Designing a nanobody against a plant P-loop hydrolase

The target, a P-loop containing nucleoside triphosphate hydrolase from Asteroideae, or possibly one domain of it: MIGIWGMGGGGKTTLARAVYVHISTYFDCKSFIENVSEASKKFGLKELQEQVLSDVLYDENIYVKSVSDGKNLMKKILPSRKVLVVLDDVDDIEQLEALAGGPNWFTPGSKIIITTRDTHVLVAHHVKFIYNIN

The starting nanobody: QVQLQESGGGLVQAGGSLRLSCAASGTITSRNVMGWYRQAPGKERELVAGIKNDRWIVYADSVKGRFTISRDNAKNTVYLQMNSLKPEDTAVYYCAVDLVTSLPITDNASYWGQGTQVTVSS

This is the structural model for those sequences.
């Protein structure tokens, strides 16, 4: 996992979008969830899990019963594919636990990019590579 | 490449209504996000409404209950029905398509229209 950290207005989202576009052709599947902090409040975490799975499976009819069910389903599905997942503007460890819970969710060729204004979230989630862009 | 053509702007009295349309040409799918943004003189461009499909719709707080976004995938067209218009709704309205984000909560877009002027007189 790769963490990008910086204060608001530091271009974290712009950088993440540019990287996503540049490298996406090297992956089987891709998902970009912009503004996870706001999206989780407006839609809910299980709905974000549904969208990540929908992007990976190319299926708009994904249903997740609960956040716990979504975690189990993601752990089962994500390792079978080389995926690029971007989680932008994460502000709570629960968001990372729900959407990218650990390295065993992914095959070694997959790449997970996390942007945040709060580096404590990255440290608490044991993200190995953390970059400050300010 | 995607090209966007807005229409339906104009001058309207406060309390009136307008319907904006934006036709997209080029390669987009029902999975891509479309939206309406606006920029008033001296202000930053802001999201007015975003849509992926009937399940994934977002509105700015300032327009909730007054504006309705909709999408016709067969025509690759997005609409903005603007009711109960106020002078503070005066702006250039931009249609946008994003090929990156999976949900319509974004201040960014891959392609932008040229904009259509909406003027609400008091």
């Amino acid at each position: 996992m790769i963490g990008i950290w910086g204060m608001g207005g530091g271009g974290k989202t712009t950088l993440a979008r540019a990287v996503y576009v540049h490298i996406s052709t090297y992956f089987d599947c891709k998902s970009f969830i912009e503004n996870v902090s706001e999206a989780s409040k407006k839609f809910g975490l299980k709905e974000l899990q549904e969208q990540v799975l929908s992007d990976v499976l190319y299926d708009e009819n994904i249903y997740v019963k609960s956040v716990s069910d979504g975690k189990n389903l993601m752990k089962k599905i994500l390792p079978s594919r080389k995926v690029l997942v971007v989680l932008d503007d994460v502000d709570d460890i629960e968001q990372l636990e729900a959407l990218a819970g650990g390295p065993n969710w992914f095959t070694p060729g997959s790449k997970i990019i996390i942007t945040t204004r709060d580096t404590h979230v990255l440290v608490a989630h044991h993200v190995k590579f953390i970059y400050n862009i300010n | 490449q995607v090209q966007l053509q807005e229409s339906g702007g104009g001058l309207v009295q406060a309390g009136g209504s307008l319907r904006l349309s934006c036709a997209a040409s080029g390669t987009i799918t029902s999975r891509n996000v479309m939206g309406w943004y606006r920029q008033a003189p001296g202000k930053e461009r802001e999201l007015v409404a975003g849509i992926k499909n009937d399940r994934w719709i977002v509105y700015a707080d300032s327009v909730k209950g007054r504006f309705t976004i909709s999408r016709d995938n067969a025509k690759n067209t997005v609409y903005l029905q603007m009711n109960s218009l106020k002078p503070e709704d005066t702006a250039v309205y931009y249609c946008a398509v994003d090929l990156v984000t999976s949900l319509p909560i974004t201040d960014n877009a891959s392609y932008w229209g040229q904009g259509t002027q909406v003027t609400v007189s008091s």

The nanobody's CDR3 loop lies along the target strand bearing F32, reaching R17 and Y20 as well as E34, K42 and F43. CDR1 and CDR2 meet an acidic target surface that includes E47, E50, D55 and E60. Residues are numbered sequentially along each chain.

All structures here are computer models, and the outcomes are predicted from them rather than measured. Each candidate is made from the parent sequence, the best design so far.

Problem. In CDR3, T106 hydrogen-bonds to and rests against target E34, while A109 grazes target R17. What do T106->D and A109->G do?

Solution. Predicted affinity is far lower, and the parent stays. No reliable pose emerges. Aspartate may repel E34 and glycine may loosen the loop, but their effects cannot be separated.

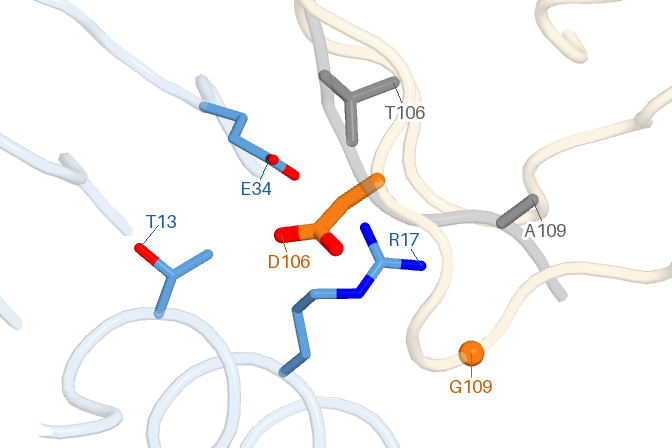
T106->D and A109->G overlaid on the parent's pose near target T13, R17 and E34, with old side chains gray, new ones orange and target residues blue. Only one of the repeated predictions is pictured each time, with dashes for its possible hydrogen bonds; the discussion ignores those that don't recur across predictions.

Problem. I57 in CDR2 brushes target F43. In CDR3, S102 hydrogen-bonds to target D55 and the F32 backbone, and both S102 and L103 lean on target Q51. How do I57->Y, S102->R and L103->E fare?

Solution. They come out far behind in the prediction and are dropped. The binder's placement is uncertain. Arginine may be too large for the serine's niche, though any of the three could be responsible.

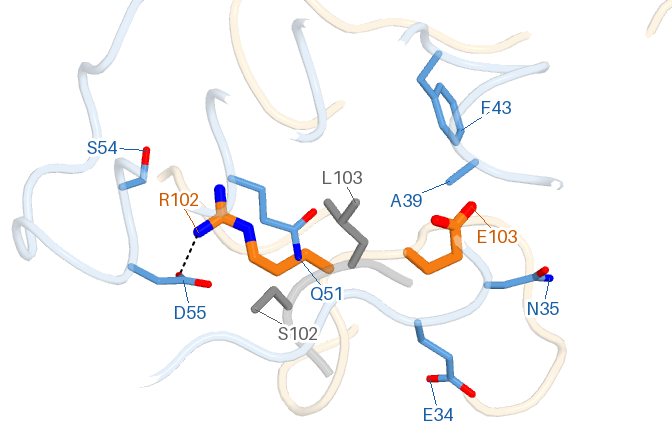
S102->R and L103->E near target F43, Q51 and D55.

Problem. In CDR2, K52 hydrogen-bonds to target Q51 and V58 sits against target F43. What follows from K52->A with V58->Y?

Solution. The pair is computed to be very unfavorable and is discarded. Without a dependable model, crowding by tyrosine and loss of the lysine's polar contact are only possibilities.

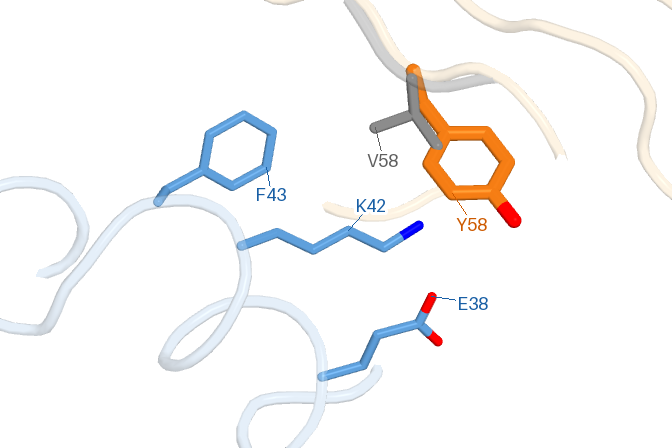
V58->Y overlaid on the parent's pose, with target E38, K42 and F43.

Problem. Binder S102 bonds to the target strand at F32, and A109 lies at the edge of target R17. What is the effect of S102->T and A109->S?

Solution. They are expected to reduce affinity sharply, so neither is kept. No convincing complex forms in the model. Threonine's extra methyl may disturb the close backbone pairing, although A109->S could contribute.

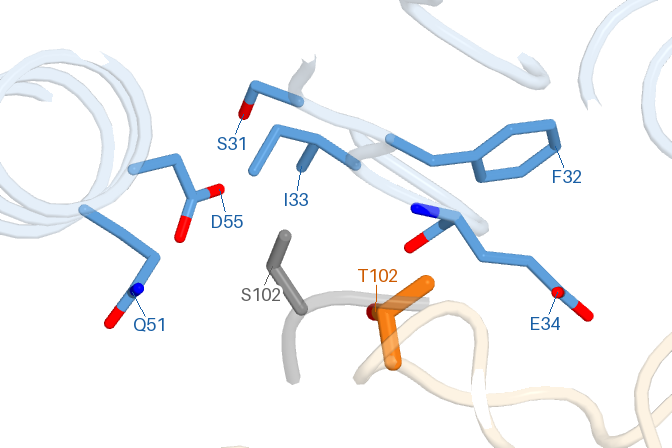
S102->T overlaid on the parent's pose, with target F32, Q51 and D55.

Problem. Binder V58 makes a nonpolar contact with target F43. How does V58->N compare?

Solution. Predicted affinity is higher, and this becomes the parent sequence. N58 hydrogen-bonds to target K42, suggesting that an amide suits this partly polar spot. Elsewhere, binder K52 gains a salt bridge to target E60 and binder R55 meets target Y63, while binder R31 loses a hydrogen bond to target S54.

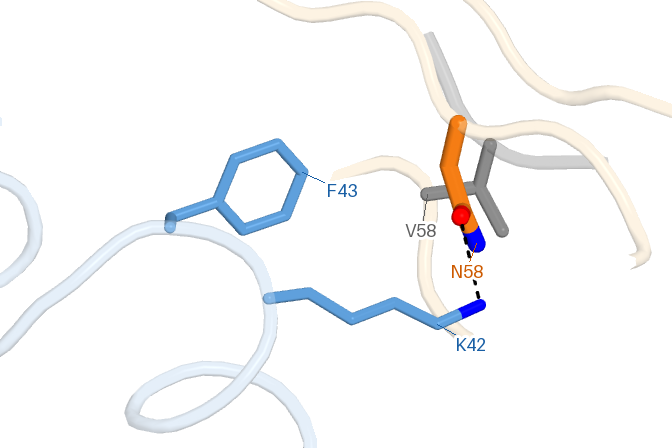
V58->N beside target K42 and F43.

Problem. L103 in CDR3 now touches target I33 and Q51. What does L103->M change?

Solution. Predicted affinity is about the same, so the parent stands. Methionine keeps both contacts and also reaches target F43 and L48. That gain may be offset by losing the bridge from binder K52 to target E60 and a bond from binder T101 to the target E34 backbone.

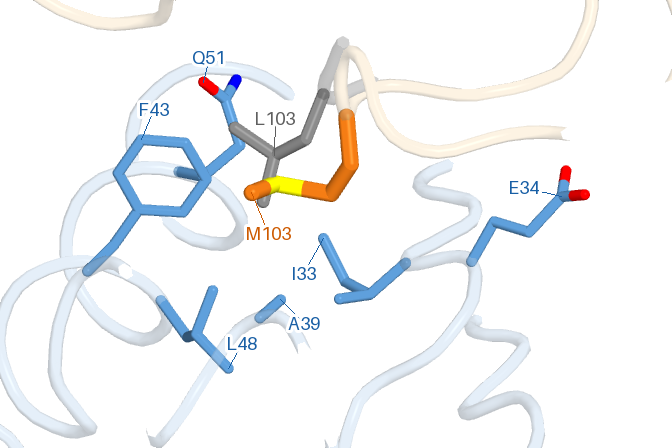
L103->M among target I33, F43, L48 and Q51.

Problem. In CDR3, V100 rests on target R17, Y20 and F32, L103 meets target I33 and Q51, and D107 skims target E34. What happens with V100->I, L103->M and D107->Y?

Solution. This candidate comes out ahead in the prediction, and all three substitutions carry forward. I100 extends to target V21, M103 again reaches target F43 and L48, and Y107 hydrogen-bonds to target E38. Since methionine alone is neutral, fuller packing at 100 or replacing an acid near target glutamates probably helps, but neither is isolated.

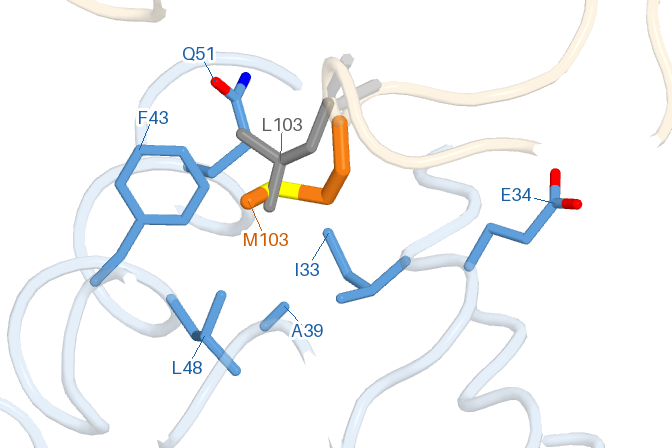
L103->M, one of this candidate's substitutions, with target I33, F43, L48 and Q51.

Problem. Y59 in CDR2 grazes target K42. Binder I100 contacts target R17, Y20, V21 and F32, while I105 nestles among target E38, A39, K42 and F43 and bonds through its backbone to target N35. How do Y59->F, I100->W and I105->V perform?

Solution. They are computed to be strongly unfavorable and are not retained. F59 makes a backbone hydrogen bond to K42, but W100 loses F32 and V105 keeps only A39. Tryptophan may be too bulky and valine too short for their patches.

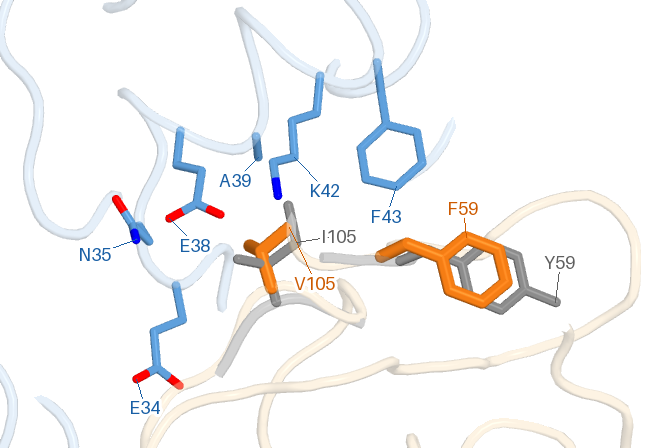
I105->V and Y59->F near target N35, A39, K42 and F43.

Problem. Binder T106 hydrogen-bonds to target E34. What does T106->D do by itself?

Solution. Predicted affinity is lower, so threonine stays. D106 loses that bond and only brushes target N35, and binder Y107 loses its bond to target E38. Repulsion between carboxylates is a likely cause.

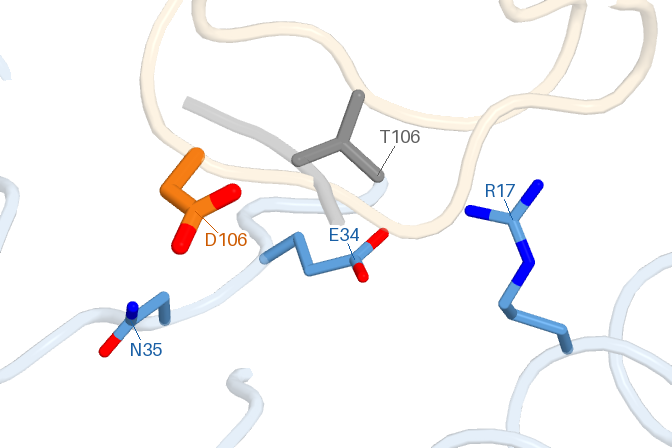
T106->D with target R17, E34 and N35.

Problem. Binder I100 covers target R17, Y20, V21 and F32. What is the result of I100->K?

Solution. The candidate falls far behind in the prediction and is set aside. There is no trustworthy pose, but a positive charge probably fits poorly on a largely nonpolar patch beside an arginine.

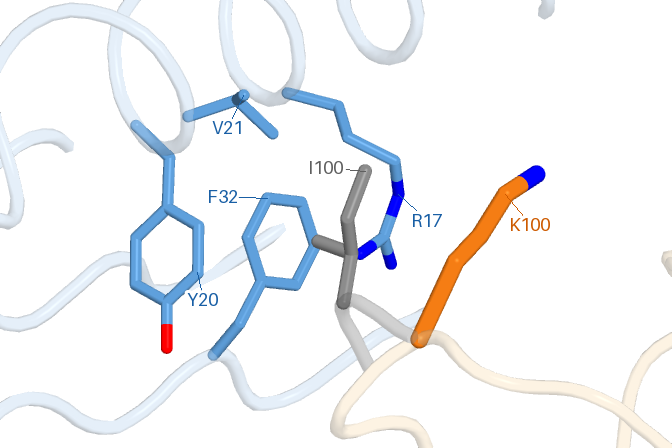
I100->K with target R17, Y20, V21 and F32.

Problem. K52 in CDR2 now forms a salt bridge with target D55. How does K52->Q fare?

Solution. The prediction is essentially level, and lysine remains. Q52 makes only glancing contact with target Q51, while binder T101 gains a bond to the target E34 backbone and binder I105 settles against target N35. The salt bridge appears replaceable.

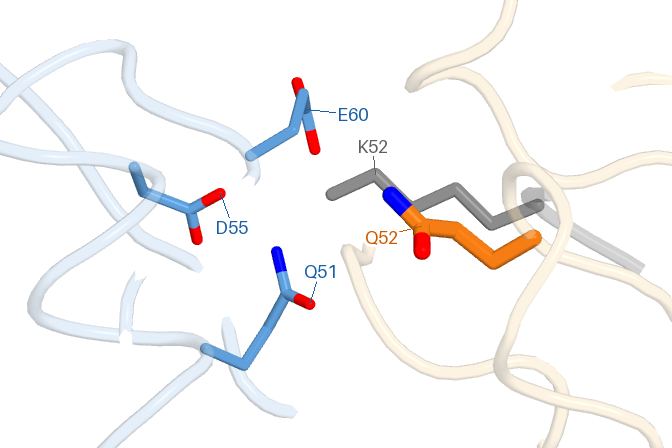
K52->Q near target Q51, D55 and E60.

Problem. Y107 in CDR3 hydrogen-bonds to target E38. What comes of Y107->L?

Solution. The substitution is expected to reduce affinity, so tyrosine is kept. Leucine finds no lasting contact, and binder N53 and R55 lose hydrogen bonds to target E60. A purely nonpolar side chain probably has little to offer this polar edge.

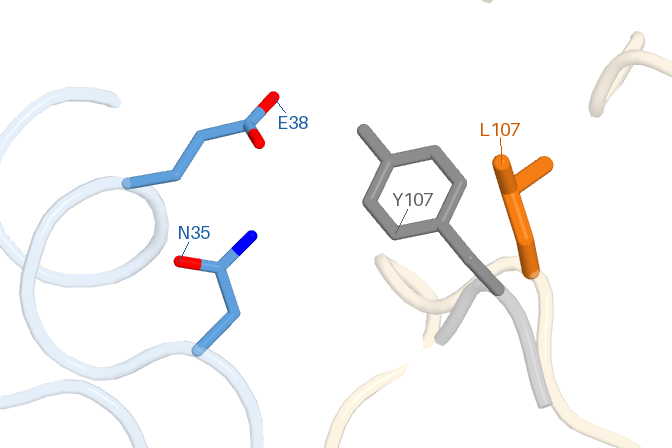
Y107->L near target N35 and E38.

Problem. W56 in CDR2 lies against target F43, E47 and Q51, hydrogen-bonding to Q51. S110 in CDR3 just reaches target R17. What do W56->R and S110->T bring?

Solution. The pair is expected to enhance affinity and enters the parent sequence. R56 keeps the Q51 bond, forms salt bridges with target E47 and E50, and bonds to the E47 backbone. T110 remains marginal, so charge matching by arginine is the likelier explanation, though it is not tested alone.

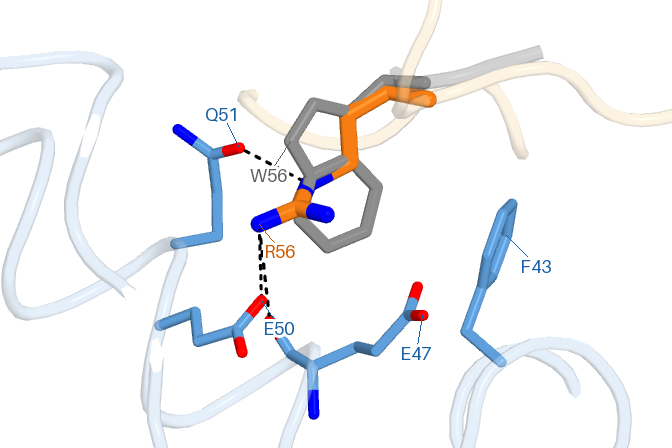
W56->R with target F43, E47, E50 and Q51.

Problem. Binder I105 fits among target N35, E38, A39, K42 and F43, and A109 grazes target R17. What about I105->K with A109->M?

Solution. Predicted affinity is much lower, and the parent is unchanged. The pose is unresolved. Lysine may sacrifice packing and repel K42, but methionine's part is unknown.

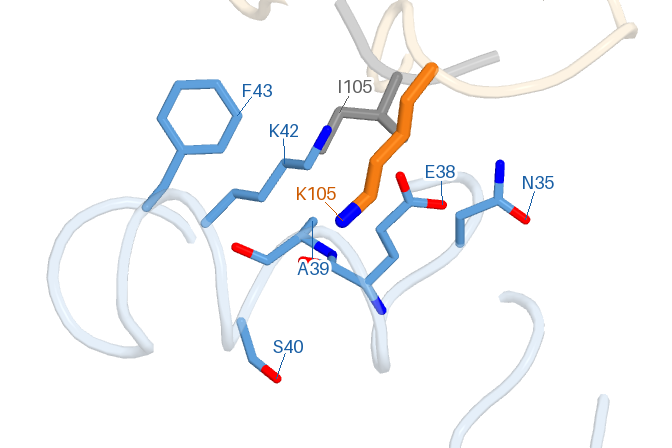
I105->K overlaid on the parent's pose, with target E38, A39, K42 and F43.

Problem. Binder N58 hydrogen-bonds to target K42 and touches target F43, while Y107 bonds to target E38. Where do N58->L and Y107->E lead?

Solution. They come out about even in the prediction and are not adopted. L58 rests against K42 and F43, E107 skims target E34, and binder D61 gains a salt bridge to K42. The new contacts may compensate for the lost hydrogen bonds.

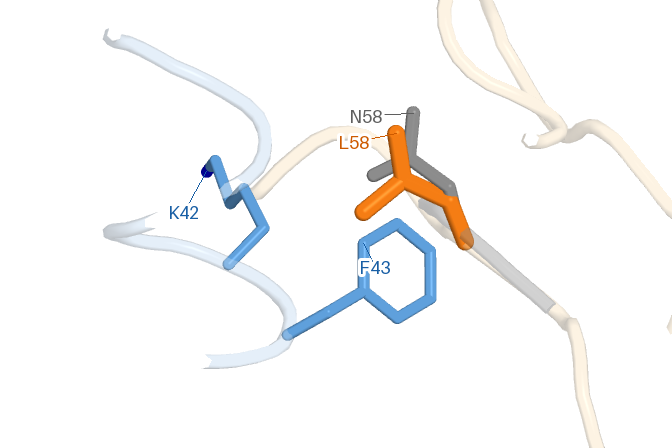
N58->L beside target K42 and F43.

The best design carries W56->R, V58->N, V100->I, L103->M, D107->Y and S110->T. It comes out far ahead of the start in the prediction, with a confidently modeled interface.

Its sequence: QVQLQESGGGLVQAGGSLRLSCAASGTITSRNVMGWYRQAPGKERELVAGIKNDRRINYADSVKGRFTISRDNAKNTVYLQMNSLKPEDTAVYYCAVDLITSMPITYNATYWGQGTQVTVSS

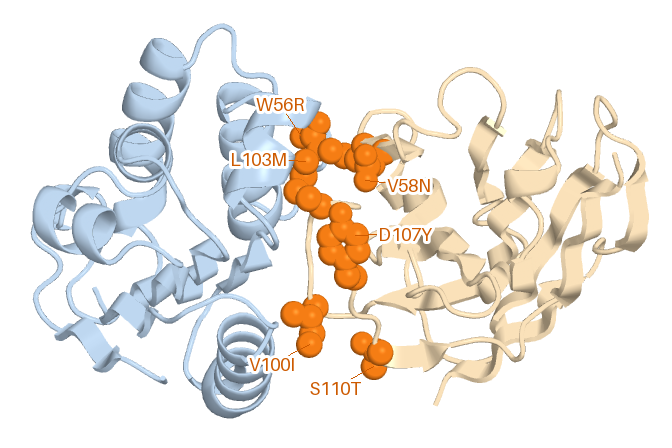
The whole final complex, with the target pale blue, the binder pale orange and side chains that differ from the start as orange spheres.

Against this target, the predictions favor medium-sized nonpolar side chains in CDR3: isoleucine at 100 on target Y20, V21 and F32, isoleucine at 105 against target A39 and F43, and leucine or methionine at 103. Around these, they favor uncharged hydrogen-bonding residues, with S102 at the target strand, T106 at target E34 and Y107 at target E38.

On the acidic surface, the favored design presents positive charge, with binder R31 facing target D55 and E60, R55 facing target E50, and R56 bridging target E47 and E50. Position 52 accepts glutamine. Position 58 prefers asparagine to valine, although leucine there is tolerated alongside glutamate at 107.

The predictions argue directly against lysine at 100, aspartate at 106 and leucine at 107. On the less certain evidence of combined substitutions, they also discourage enlarging S102, placing tryptophan at 100 or tyrosine at 58, and shortening or charging I105.